Researcher: The target is large ribosomal subunit protein uL22 from Gammaproteobacteria.

Target sequence: MTQTVTAKLRNYRSSAQKIRELVCLLKGRSVEKALDNLVYCQRKGAIMLKKLLESSIANAENNLGLDIDELIVSKVVVDEGATLKRFRARAKGRGTRILKRTCHVMVELKNMEEE

Starting minibinder sequence: QSELERQLQEVRAAMRALTREYYARFEANNDDFDVEEQMAFLDAEHPLVSEFFRLRREIKRLQ

Co-folded model of the target and the binder:
């Protein structure tokens, strides 16, 4: 029986595009290999993804009793979140508008099964 | 190997404790969990999961 576990991070301060560039390091790989790939990546999004993946691994073992050695990353979904508009008041007499993109990230793990 | 397996079980128990705390808070916020709290929880889990994989790797290497 195939069981799945998800972990989500909402409103992460990054554009969805930046996080989507990292998806190939995770999707379709064992959780151990995915973690190794993320360790070698120096990007801030990879650090977040590693922590999110670690949370999903803990969820799988603690809630479903799944064997961590049999888990693979089945999906990594990145959606665009709100674009926050920041207004910075300055002593120069006018504000500066800054766009802050956010994204929502979901990681899904499943146990391996013979097909 | 026996000591490594004991250490693994201690780490697993610690992971279970943190996961139960996380789910209780996450469910209470109905998926609108504050990102800073979620990141803090992930930071707390990080060393435990790292140690868990390290111990499993060592046990497999000795087999």
């Amino acid at each position: 029986m195939t069981q799945t576990v998800t972990a989500k991070l909402r409103n992460y301060r990054s554009s969805a595009q930046k996080i989507r560039e990292l998806v190939c390091l995770l999707k379709g790989r064992s959780v151990e290999k995915a973690l190794d790939n993320l360790v070698y990546c120096q990007r801030k999004g990879a650090i977040m993804l590693k922590k999110l993946l670690e949370s999903s691994i803990a969820n799988a073992e603690n809630n479903l009793g799944l064997d961590i050695d049999e888990l693979i990353v089945s999906k990594v979904v990145v959606d665009e979140g709100a674009t926050l508009k920041r207004f910075r008041a300055r002593a120069k007499g006018r504000g500066t508008r800054i766009l802050k993109r956010t994204c929502h990230v979901m990681v899904e793990l499943k146990n391996m099964e013979e097909e | 190997q026996s000591e490594l397996e004991r250490q693994l079980q201690e780490v697993r128990a610690a992971m279970r404790a943190l996961t139960r705390e996380y789910y209780a808070r996450f469910e209470a916020n109905n998926d609108d969990f504050d990102v800073e709290e979620q990141m803090a929880f992930l930071d707390a889990e990080h060393p435990l999961v790292s140690e868990f994989f390290r111990l499993r790797r060592e046990i497999k290497r000795l087999q």

Modeller: Every structure and every effect on binding described here is computed, not measured.

Researcher: What happens with R to A at binder position 56? The arginine forms a salt bridge with the target's D69.

Modeller: The mutant is predicted to bind more weakly, so the starting design remains the template. It has no reliable placement on the target. Alanine probably lacks the reach and polar groups needed to engage D69.

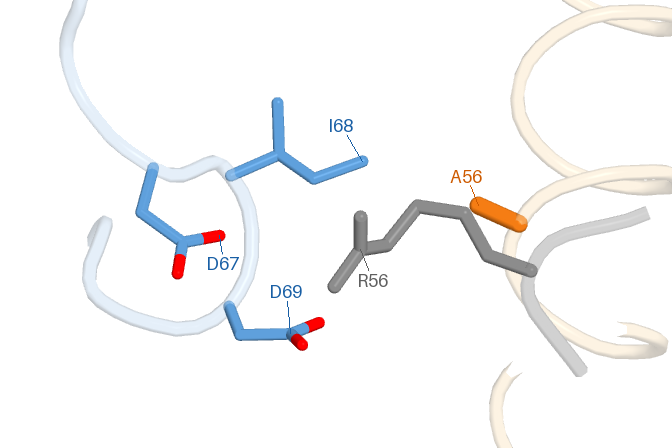
R to A at position 56 near target D67, I68 and D69, with the old side chain gray, the new one orange and target residues blue. Each close-up shows one of several predicted models, with close polar atoms joined by dashes; the discussion ignores those that don't recur across predictions.

Researcher: And E to N at position 45, where the glutamate rests against the target's S55 and hydrogen bonds to it?

Modeller: The modelled interface improves greatly, and this becomes the template. Asparagine hydrogen bonds to the backbone of target E54, while binder Q38 gains contact with target R10, and binder L42 with target L9. A shorter, neutral side chain may sit more comfortably beside the acidic E54.

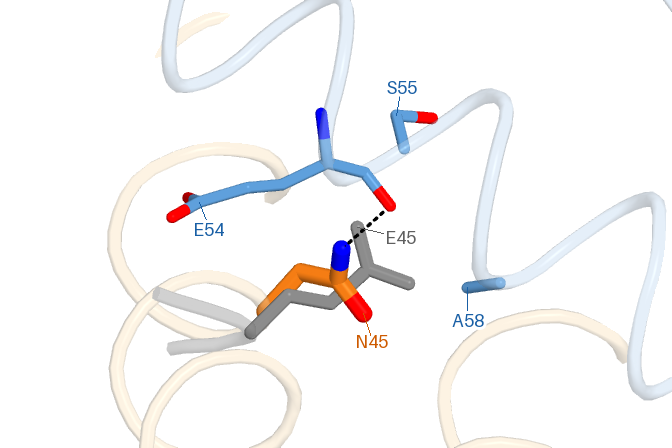
E to N at position 45, with target E54, S55 and A58.

Researcher: The binder's L42 lies against target L9, K51 and L52. What about L to E at position 42?

Modeller: That mutant is predicted to bind far more weakly, and no dependable pose emerges. Burying a carboxylate against two leucines is probably costly, even with a lysine nearby.

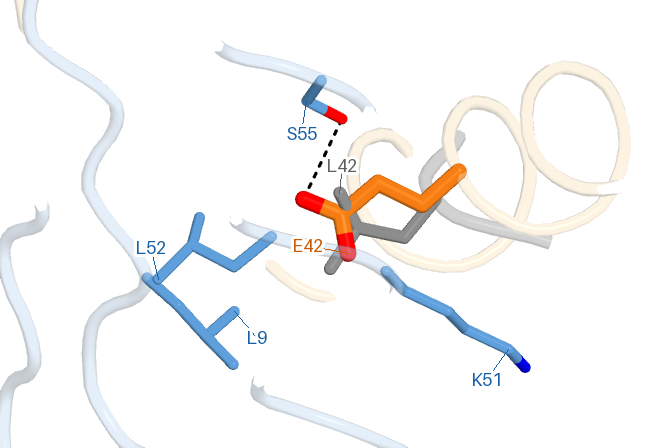
L to E at position 42, with target L9, K51, L52 and S55.

Researcher: How does R to L at position 16 fare? The arginine touches target N62.

Modeller: Predicted binding is about the same, so the template stands. Leucine still touches N62. Binder T19, Y22 and Y23 gain contacts, but Y23 loses its hydrogen bond to target N59, and L42 leaves target K51. These shifts may cancel out.

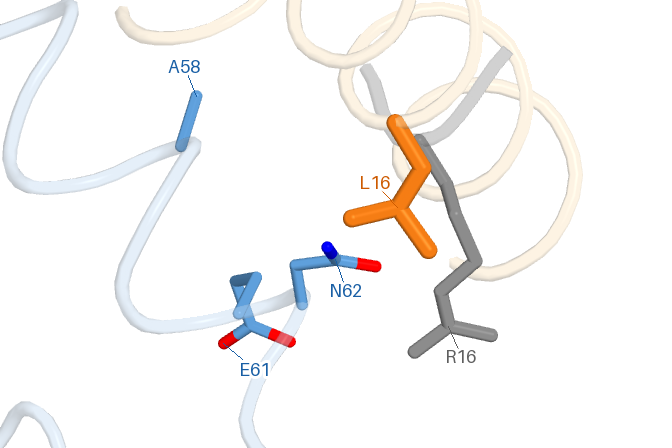
R to L at position 16, with target A58, E61 and N62.

Researcher: Take V to S at position 35, where valine sits against target N11.

Modeller: The modelled interface deteriorates sharply, and valine stays. Serine still meets N11, so the contacts don't explain the drop. Valine's larger nonpolar surface may matter.

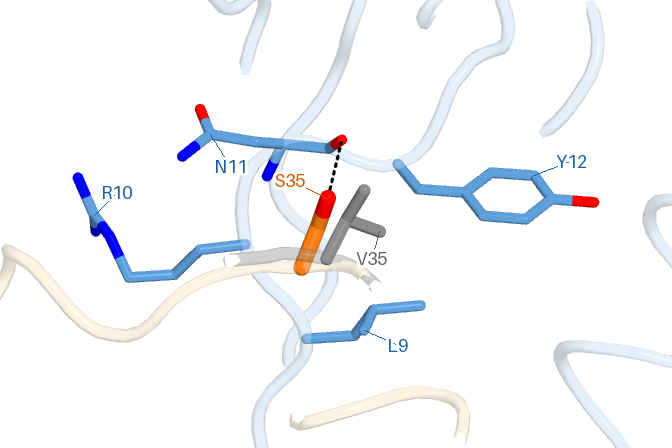
V to S at position 35, with target L9, R10, N11 and Y12.

Researcher: Suppose we combine R to N at position 16, L to D at 42, V to H at 49 and F to Y at 52. On the target, the old residues touch N62, the L9/K51/L52 patch, E54, and E61 with I68, respectively.

Modeller: Together they are predicted to bind much more weakly, with no trustworthy placement. The acid at 42 is a suspect, since glutamate alone was so damaging there, but this mutant cannot separate the edits.

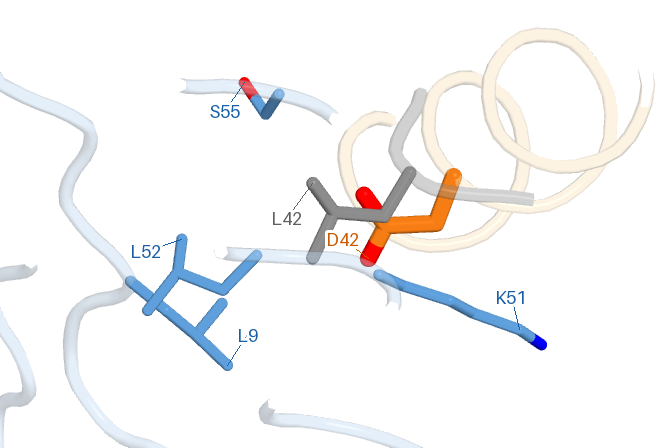
L to D at position 42, laid onto the earlier design's pose, with target L9, K51, L52 and S55.

Researcher: What does H to S at position 46 do? Histidine contacts target K51 and E54, hydrogen bonding to the latter.

Modeller: It is predicted to bind more tightly and becomes the template. Serine keeps the bond to E54 and binder S50 adds another, although binder F52 loses contact with target E61. Removing the ring may let both hydroxyls approach the carboxylate.

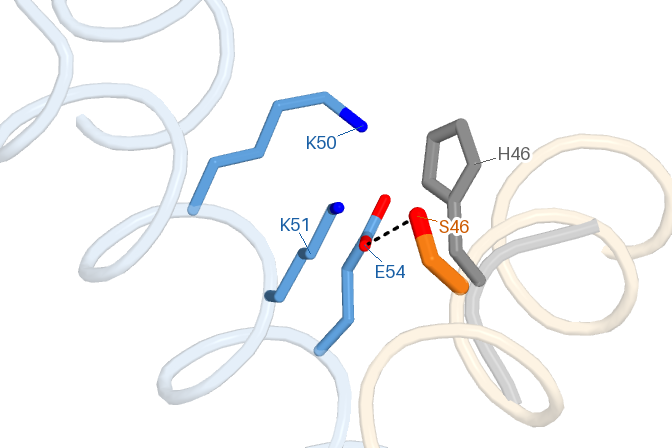
H to S at position 46, with target K50, K51 and E54.

Researcher: Then what about S to G at position 50, given that serine's bond to target E54?

Modeller: The modelled interface is essentially unchanged, and the template keeps serine. Glycine makes no lasting contact, which suggests that this hydrogen bond contributes little.

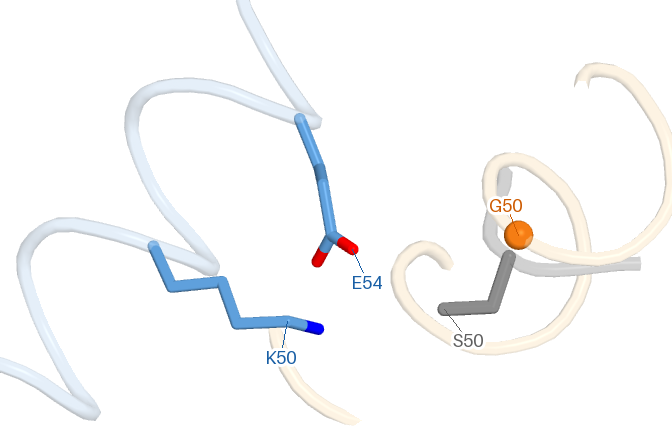
S to G at position 50, with target K50 and E54.

Researcher: Consider R to L at position 16, F to W at 41, S to D at 50 and R to K at 57. R16 now forms a salt bridge with target E61 and touches N62. S50 bonds to target E54, F41 grazes S55, and R57 grazes E32 and D36.

Modeller: The modelled interface deteriorates badly, so none is kept. L16 retains only N62, W41 leans on S55, and K57 pairs with E32. Binder D50 pairs with target K50 but also sits near the like-charged E54. Binder R12 and M15 lose packing against E61 while F52 regains it, and F53 leaves E32. Repulsion at E54 may contribute, though no edit is isolated.

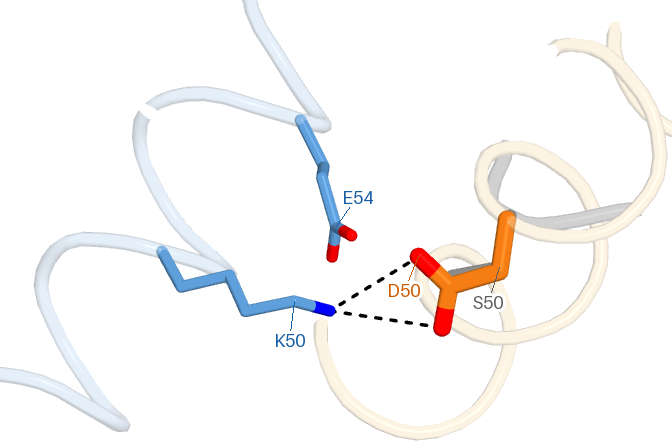
S to D at position 50, with target K50 and E54.

Researcher: The binder's F26, in its first helix, has no persistent target contact. What comes of F to L at position 26?

Modeller: Here the modelled interface improves, giving a new template. Leucine makes no persistent contact either, so the cause is unclear. It may suit the binder's own packing better.

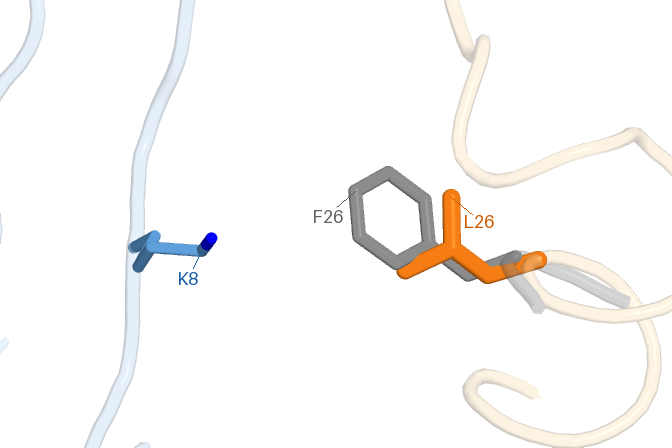
F to L at position 26, with target K8.

Researcher: And L to D at that same position, clear of the target?

Modeller: That is predicted to bind more weakly, so leucine stays. Aspartate also remains out of contact. It is charged and a poor helix former, so it might unsettle the binder itself.

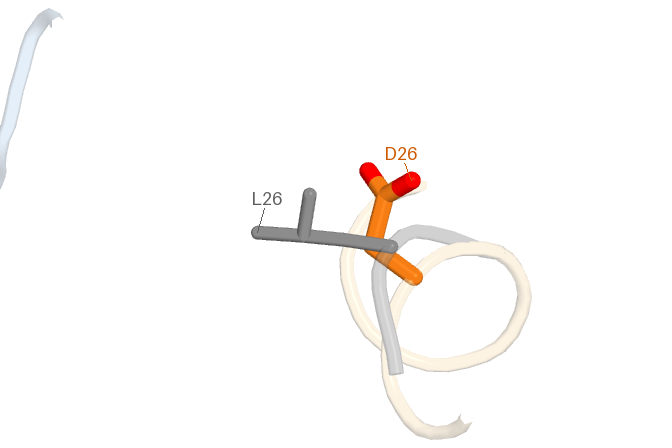
L to D at position 26, with no target residue close enough to draw.

Researcher: What about M to Y at position 39, where methionine lies on target L9?

Modeller: The modelled interface deteriorates, and methionine is retained. Tyrosine touches target L9 and Y12, and binder R57 gains a salt bridge with E32. However, binder V35 loses target N11, and L42 loses target L52. The rigid ring may push its neighbours out of place.

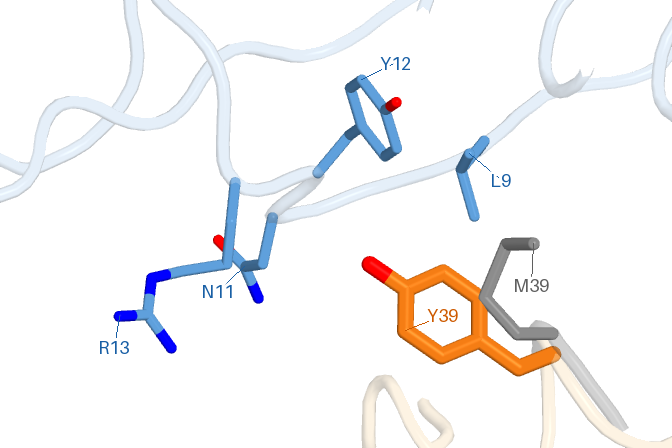
M to Y at position 39, with target L9, N11, Y12 and R13.

Researcher: Now combine R to K at position 12, E to D at 21, F to L at 33 and K to R at 60. R12 forms a salt bridge with target E61, and K60 with D69. The other two have no regular target contact.

Modeller: This mutant is predicted to bind more tightly, and all four edits enter the template. Both salt bridges persist, while D21 and the loop residue L33 stay off the target. The contacts reveal no cause, and no single edit can take the credit.

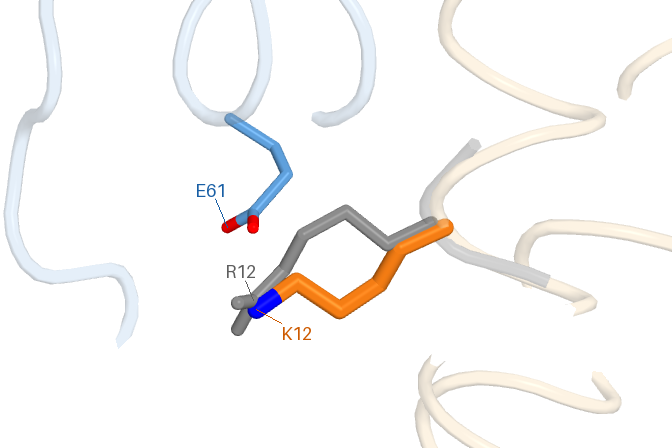
R to K at position 12, with target E61.

Researcher: How about D to Y at position 31, a loop residue that only brushes target R10?

Modeller: Predicted binding holds about level, and the template is unchanged. Tyrosine also just brushes R10, and binder S50 loses its bond to target E54. This position seems peripheral.

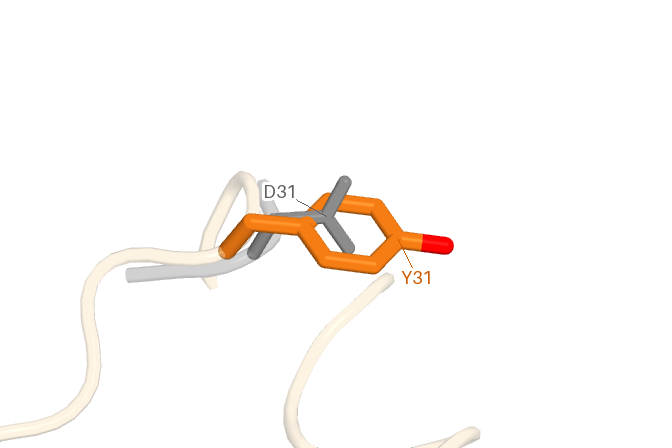
D to Y at position 31, with no target residue close enough to draw.

Researcher: Take D to Q at position 43, F to Y at 53, R to Q at 56 and R to L at 60. D43 forms a salt bridge with target K51, and both arginines do so with D69. F53 sits against target E32, L35, I57 and I68.

Modeller: The modelled interface is much as before, so the template stays. Q43 hydrogen bonds to K51, Y53 keeps only E32 and I68, and L60 hardly reaches D69. Q56 touches D67 and hydrogen bonds to D69 and the backbone of I68. Neutral hydrogen bonds may make up for the lost salt bridges, which alanine at 56 could not do.

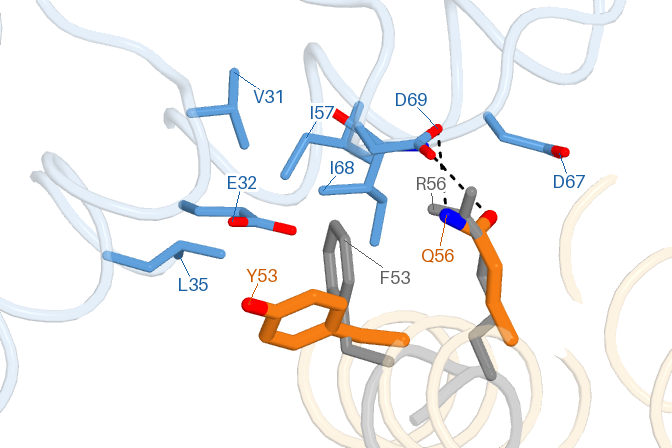
F to Y at position 53 and R to Q at 56, with target residues including L35, I57, I68 and D69.

Researcher: What of K to S at position 12, D to E at 31, F to H at 41 and L to V at 42? K12 pairs with target E61, D31 skims R10, F41 skims S55, and L42 fills the L9/K51/L52 patch.

Modeller: The mutant is predicted to bind far more weakly and finds no convincing pose, so it is dropped. Losing the E61 salt bridge or shortening residue 42 could each be responsible.

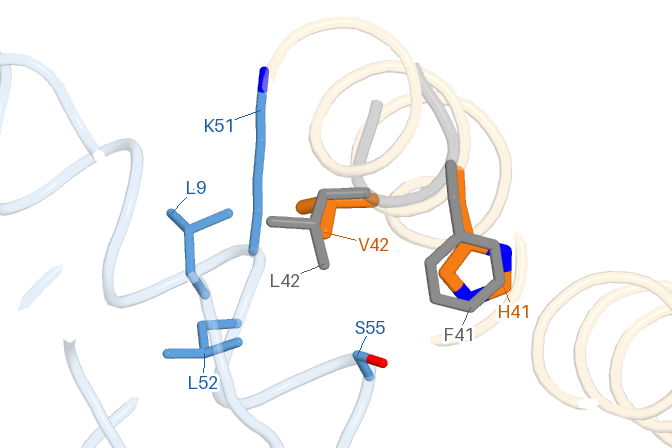
L to V at position 42 and F to H at 41, with target L9, K51, L52 and S55.

Researcher: Which design is best overall?

Modeller: The current template, predicted to bind far more tightly than the start, with a confidently modelled interface. It carries the new residues K12, D21, L26, L33, N45, S46 and R60.

Final sequence: QSELERQLQEVKAAMRALTRDYYARLEANNDDLDVEEQMAFLDANSPLVSEFFRLRREIRRLQ

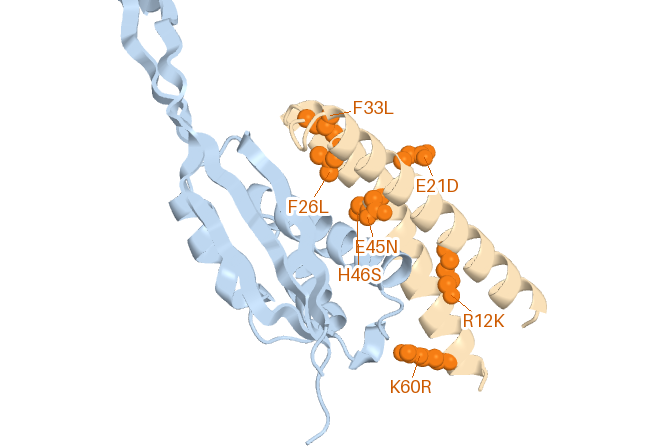
The final complex, with the target pale blue, the binder pale orange and side chains that differ from the start as orange spheres.

Researcher: So what does this target want from a binder?

Modeller: The predictions favor nonpolar side chains along the binder's second helix: V35 against target N11, flexible M39 against L9 and Y12, and L42 against L9, K51 and L52. Binder V49, F52 and F53 extend that surface toward target I57 and I68, while M15 and Y23 on the first helix meet A58 and N59, though none of these was tested alone.

Beside target E54, they favor compact, neutral hydrogen bonders, N45 above all and also S46. The best design places positive residues at 12, facing target E61, and at 56 and 60, facing D69, although glutamine at 56 and leucine at 60 were tolerated in combination. Away from the target, leucine suits position 26.

The predictions argue against an acid at 42 or 26, serine at 35, tyrosine at 39, alanine at 56 and, more tentatively, an acid at 50 beside target E54.